The target, a Stage 0 sporulation protein A homolog from Lachnospiraceae: MKRILILEDNVKTLTSLEKMIREISPEIITFPVQTYEEACVCAVKQQIDIFILDIILNTKQPGDTSGLAFAREMRNYKKYQLTPMIFITVLADPELYAYRELHSFGYLEKPFSMEEARKLVIKALENTVPVEKEKTIWLRKDGILFAVPLHKVICVETRNHILSIYLQDELLEIPYITIKEFMSEADGFGFFQCSRSTLVNKNYIKSVDMINRYISFRGTDKIVEVGLVYRKKFVREMKNG

The starting design, a 76-residue minibinder: SEDEEEREDIREAAKFFLRNGHFLFAAVLIEANGLSEEEVREMADDMDPEEYEEAMEKARKLAETAAEILKRVERR

Structure prediction before any mutation:
């Protein structure tokens, strides 16, 4: 049974969203809340599966950003680190704030239709990778900033202080970042260390040869080795998914 | 055990939010999970004692507010 928290100070919008969700499935439980305080209590008391959050609430004064504050707190709460969040916004550039810090599933710019909202909610319920739930890290090489979208990274290797990032269509070599530094940015996005020098994205694993300790990938001919010390931890990680 | 691991996660969350000035959310975590004073003190083992006492005093002031909000949300 799925639980959806809706944080929105406008009662008409709350009611419309609840009605739309009920039309998707009458078994979904909605938690309509109008304030930051109510949202906090609900998130602690319940296991919320999807958040629908108005980033800017007018409950106290115009331009109140307590909805954004709530979203940030939920990302720092282990219970909700990866929970899909759909943001409702009125600002032309809220995407820059939301994507860099909050890993949003998607968002709805006011004015939005209930059909747009329904489409995003259905996608979130299907447990698919969100179109807007991706993280792009910015890596510097020779004074140039390279955008590295984590969902396109297949694996990462280091040798001689150079980080080789294998993307679907290219290889990027960055001399100023370690595997540990990359992993600190990539945590929660499916990366696992399979040797001292190699991270793999579980989403691209095609096959694992446990006898010879090789991993093959979708989207490249690259093959990597699982270090002996990492074998047991790697098997455990693959079972837990 | 798994129940102990979950309670440890709750304690660490309360500590994080106290340290970072999110006193209402910390108070809600403490109230909703019945964290004792001993548990709260234990989770602050690596915090500066003066910083801990300041944060905890602010969270205590919000405890009644947290309890009232908990009752209101449960009625819905």

The site was a mostly helical patch of the target, with a hydrophobic middle formed by C40, V41, V44, M74 and Y77. Around it lay the target's charged and polar E37, E38, K45, E73, N76 and K78. The binder covered this patch with helices 1, 2 and 4 and nearby loop residues. All structures and binding outcomes here came from computation, not from experiment. Each mutant was built on the running best, initially the starting design, and compared with it.

H22M replaced a binder loop histidine that lay against the target's E73 and hydrogen-bonded to it. Against the target, this mutant was predicted to perform far worse than the running best. It could not be placed reliably on the site. Methionine cannot donate that hydrogen bond, which may have been part of the cost.

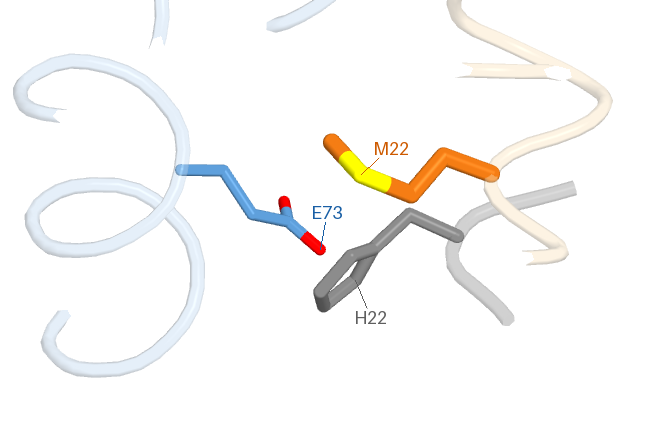
H22M beside the target's E73, with the old side chain in gray, the new one in orange and the target in blue. Each close-up shows one of several predicted models, with close polar atoms joined by dashes; some don't hold up in repeat predictions, and the text doesn't count them.

F16D changed a helix 1 phenylalanine that rested on the target's N76. With this mutation, binding was expected to decrease sharply. No dependable model of the complex emerged, but a short, charged aspartate was plausibly a poor substitute for a broad ring.

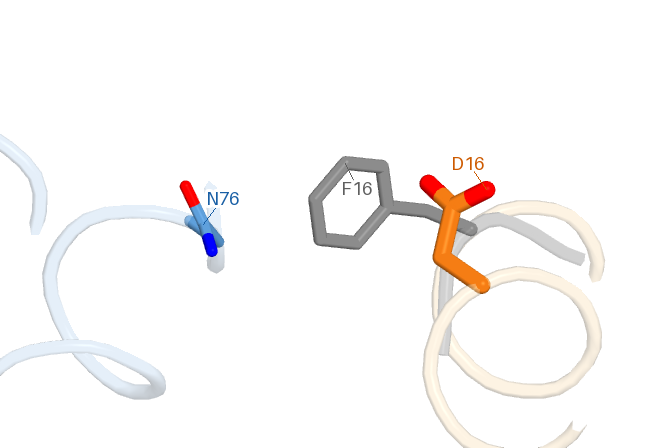
F16D and the target's N76.

L70I altered a helix 4 leucine that touched the target's V41 and K45. The binder bearing it was predicted to stick better than the running best, so L70I was carried forward. Isoleucine touched only V41, while the binder's D9 stopped packing against target K78 and its V73 left target C42. Branching nearer the backbone may have suited this spot, though the contacts alone did not explain the gain.

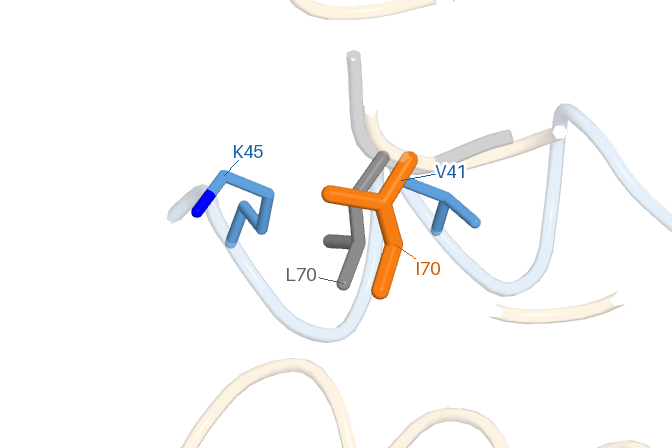
L70I with the target's V41 and K45.

F17Y added a hydroxyl to a helix 1 ring nestled among the target's E73, N76 and Y77. The mutant was predicted to lose a great deal of affinity. Tyrosine hydrogen-bonded to the backbone of E73 and Y77, but packed only against E73. The new bonds apparently did not repay the lost packing and the cost of taking a hydroxyl out of water.

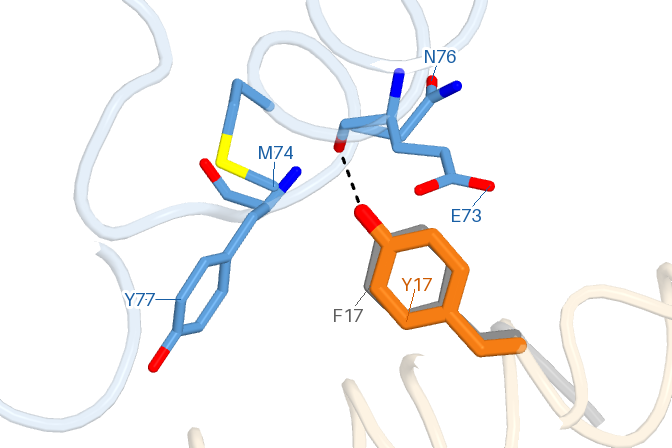
F17Y among the target's E73, M74, N76 and Y77.

F16Y+F17Y changed both neighboring rings, the first lying on target N76 and the second on target E73, N76 and Y77. In the model, this sequence bound more loosely than the running best. The binder's Y16 kept the N76 contact, while Y17 made the same backbone hydrogen bonds without its packing. The setback was smaller than with F17Y alone, suggesting that F16Y softened it.

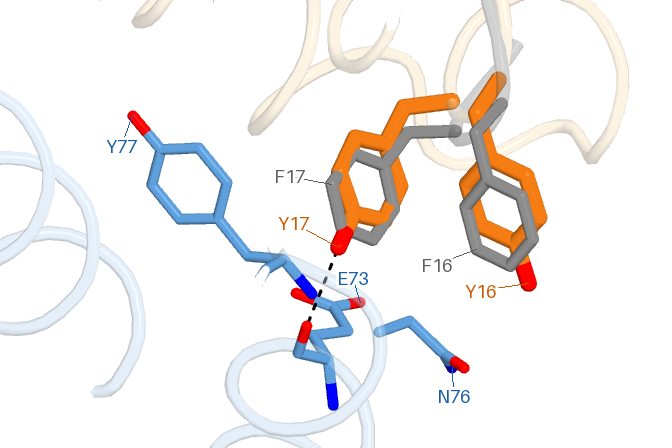
F16Y+F17Y with the target's E73, N76 and Y77.

I70M revisited the helix 4 position where isoleucine now sat against the target's V41. The computed effect was weaker binding. Methionine reached both V41 and K45, as leucine had, but binder V73 lost its contact with target E38, and binder R76 lost its hydrogen bond to the backbone of target P32. A longer side chain here may have nudged the end of the helix out of place.

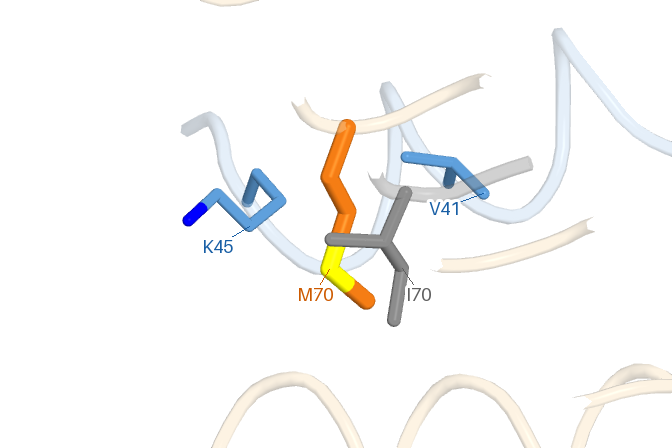
I70M with the target's V41 and K45.

F16E+A32E replaced the ring on target N76 and a helix 2 alanine that only grazed target V44 and K45. The pair was predicted to perform far worse than the running best. The binder's E32 formed a salt bridge with K45, but E16 found no lasting partner. Binder F17 also lost N76, and binder F25 traded the target's Y77 for the target's F70. Given F16D, an acid at position 16 was the likelier culprit, although neither mutation was tested alone.

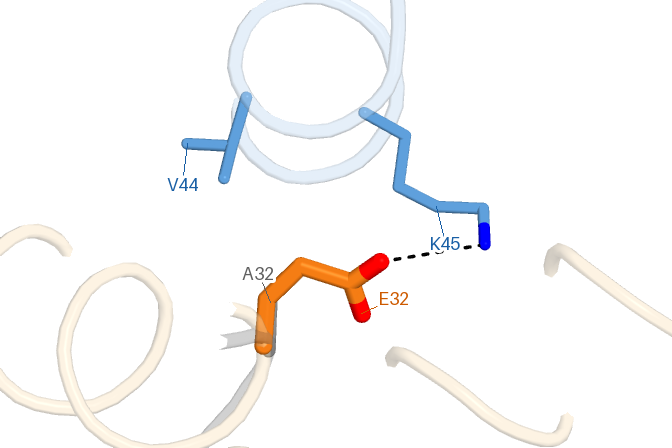
A32E beside the target's V44 and K45.

L29H put histidine in place of a helix 2 leucine that leaned on the target's V44. Binding was expected to fall well below that of the running best. The model settled on no trustworthy arrangement, perhaps because a polar ring was ill suited to the hydrophobic middle of the site.

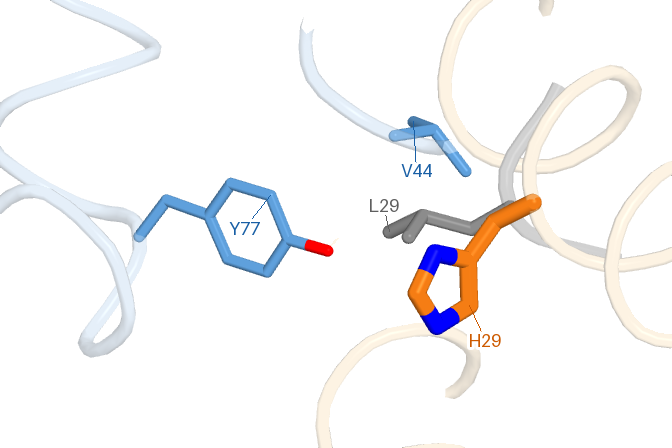
L29H with the target's V44 and Y77.

F17L exchanged the ring that met target E73, N76 and Y77 for a smaller hydrophobic side chain. This binder was predicted to stick far worse than the running best, and its position on the target was uncertain. Together with F17Y, the result suggested that position 17 needed a side chain that was both aromatic and nonpolar.

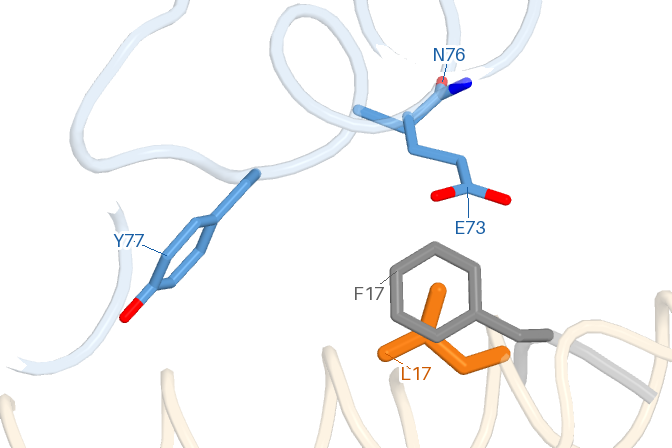
F17L with the target's E73, N76 and Y77.

A13D+L24M changed a helix 1 alanine touching target Y77 and a helix 2 leucine touching target Y36 and E37. The mutant was predicted to gain a great deal of affinity and became the running best, adding both mutations to L70I. The binder's D13 kept Y77 and also reached the target's K78, while M24 retained leucine's partners. An acid near that lysine may have been favorable, and flexible methionine may have fitted more snugly, but the credit could not be divided between them.

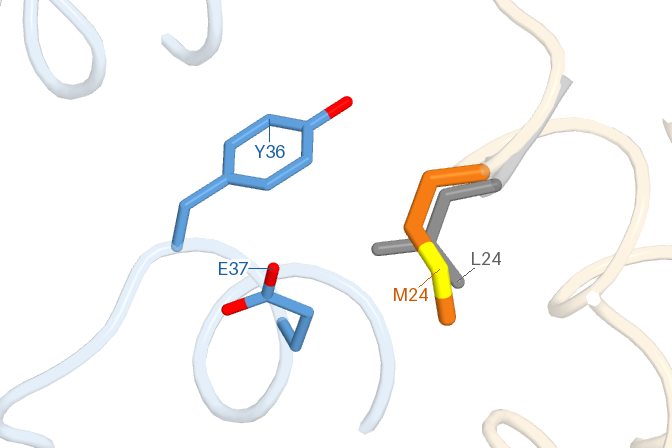
L24M with the target's Y36 and E37.

N20H+F25P altered a helix 1 asparagine with no stable target contact and a helix 2 phenylalanine that spanned target C40, V44, E73, M74 and Y77. The sequence was computed to bind more loosely than the running best. H20 likewise stayed clear of the target, and P25 kept only C40. Binder M24 picked up C40, but binder F17 lost E73 and N76, and binder D9 lost its salt bridge to target K78. Proline probably left the middle of the site underfilled, and it can also distort a helix.

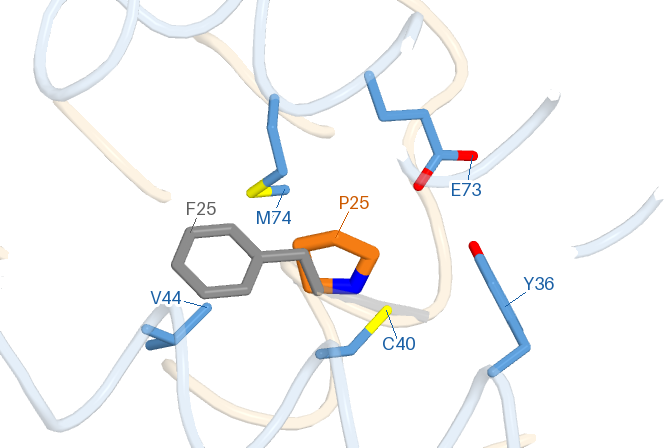
F25P with the target's Y36, C40, V44, E73 and M74, the old binder laid onto the new pose.

R11A+F25P paired the same replacement of that central ring with the removal of a helix 1 arginine that had no regular partner on the target. The predicted effect was again weaker binding. A11 made no lasting contact, and P25 touched target C40 and E73. Binder M24 again gained C40, while binder F17 lost target E73 and N76 and binder H22 lost its hydrogen bond. Two setbacks sharing F25P pointed to that mutation as the likely cause.

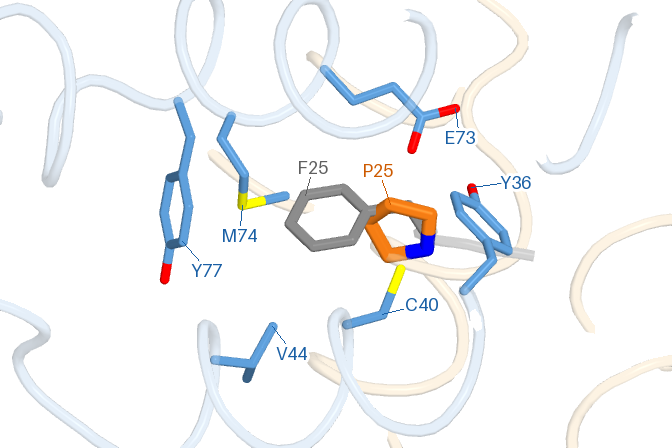
F25P with the target's Y36, C40, V44, E73, M74 and Y77.

D9L+I69R replaced the helix 1 aspartate paired with target K78 and a helix 4 isoleucine lying across target E37, E38 and V41. In the model, it performed worse than the running best. The binder's R69 formed a salt bridge with E38 but gave up the isoleucine's packing, and L9 merely brushed K78. One new charge pair seemingly could not make up for losing another along with a hydrophobic contact.

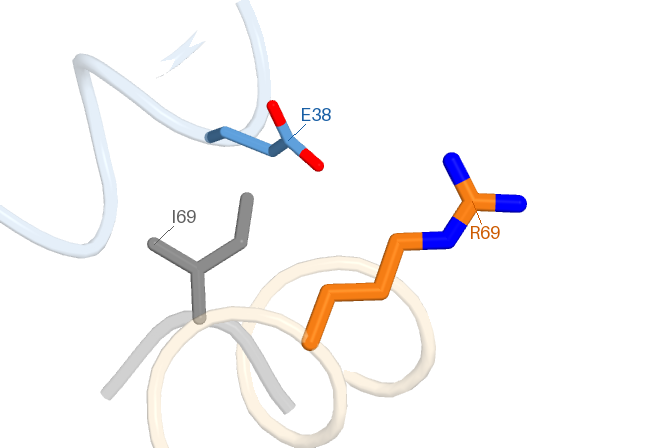
I69R and the target's E38, with the old binder superimposed on the new pose.

L29A+E74K changed the leucine now resting on target V44 and Y77 and a helix 4 glutamate salt-bridged to target K45. Binding was expected to decrease steeply. The binder's A29 hardly reached V44, and K74 only skimmed K45. New contacts from binder D13 and F16 to Y77, and from M24 to target C40, came with the loss of D9's salt bridge and part of F17's packing. A hydrophobic gap, repulsion between lysines, or both could have been responsible.

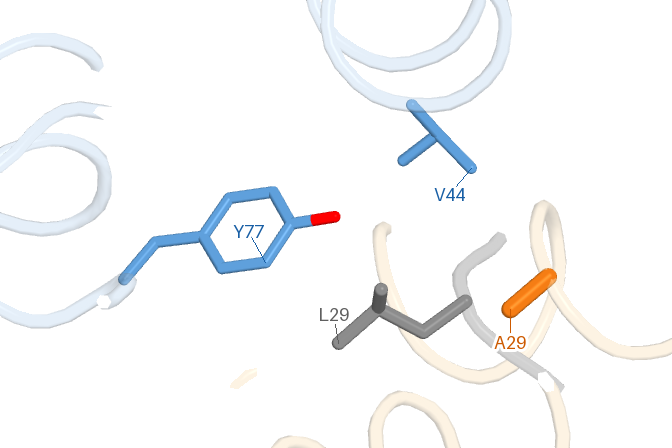
L29A with the target's V44 and Y77.

F16Q put a neutral amide in place of the ring on the target's N76. The binder bearing it was predicted to stick less well than the running best. Glutamine made only glancing contact with N76, supporting the idea that a flat aromatic face served this spot better than a flexible polar chain.

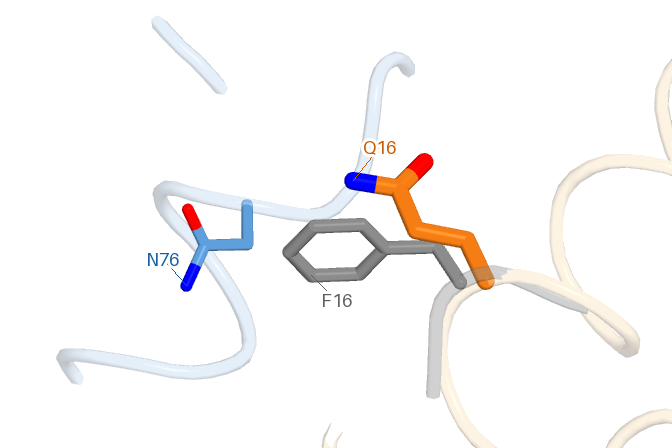
F16Q and the target's N76.

H22Y enlarged the loop residue that both touched and hydrogen-bonded to the target's E73. The mutant was predicted to lose affinity. Tyrosine still lay against E73 but made no hydrogen bond, so a ring alone seemed to do only part of histidine's job.

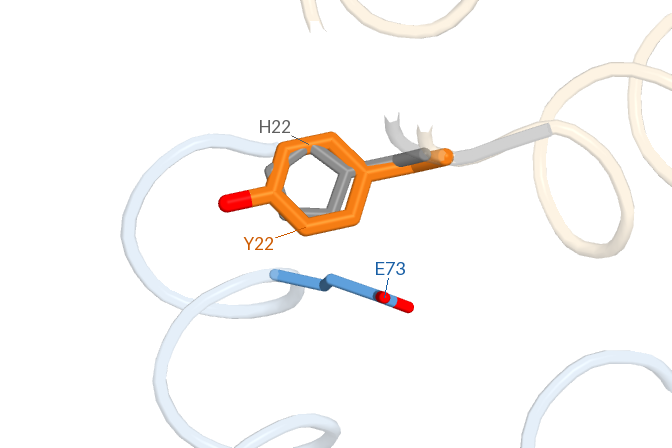
H22Y and the target's E73.

H22N swapped the same histidine, with its hold on target E73, for a smaller hydrogen-bond donor. In the model, this sequence bound far more loosely than the running best. Asparagine kept both the bond and the packing with E73. However, binder F17 lost target E73 and N76, and binder F25 shifted from target Y77 to target F70. Histidine's shape therefore probably mattered alongside its hydrogen bond, perhaps by keeping the nearby rings seated.

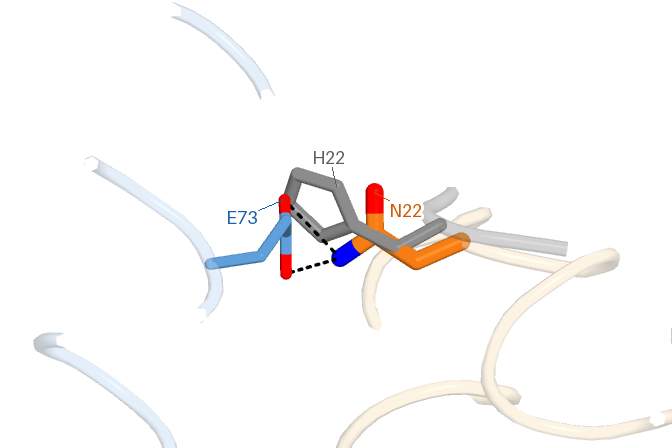
H22N and the target's E73.

The best design overall was A13D+L24M+L70I, which had a confidently modelled interface and was predicted to bind far better than the start.

Its sequence: SEDEEEREDIREDAKFFLRNGHFMFAAVLIEANGLSEEEVREMADDMDPEEYEEAMEKARKLAETAAEIIKRVERR

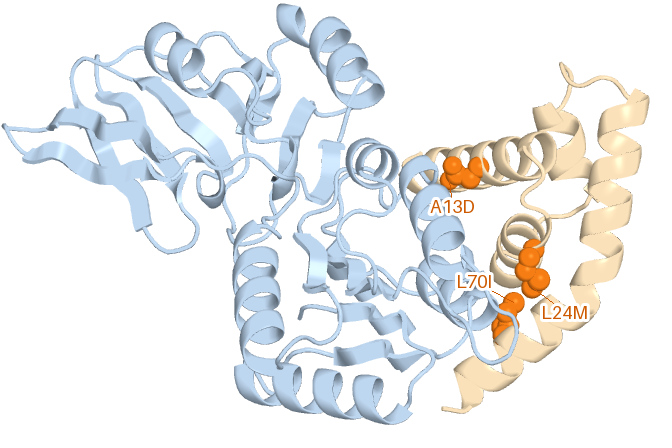
The final complex, with the target in pale blue, the binder in pale orange and the side chains of A13D, L24M and L70I as orange spheres.

For this target, the predictions favored a binder with an aromatic and hydrophobic center. Binder F25 covered the middle of the site, F17 lay against the target's E73, N76 and Y77, and F16 offered a ring to N76. Binder V28 and L29 covered the target's V44, while I69, I70 and V73 gathered around its V41, with isoleucine preferred to leucine or methionine at position 70. At binder position 22, histidine supplied both a ring and a hydrogen bond to target E73, and none of the replacements tried matched it.

At the rim, the favored design carried complementary charges: binder D9, E12 and D13 near target K78, binder E74 against target K45, and binder R72 and R76 against target E38. Aspartate at 13 and methionine at 24 were favored as a pair. The predictions argued against acids or glutamine at 16, tyrosine or leucine at 17, and histidine at 29. From paired mutations only, they also cautioned against proline at 25 and alanine at 29. Mutants that gained a hydrogen bond or salt bridge while giving up central packing were predicted to bind worse, so the favored approach was to preserve that packing and match charges around it.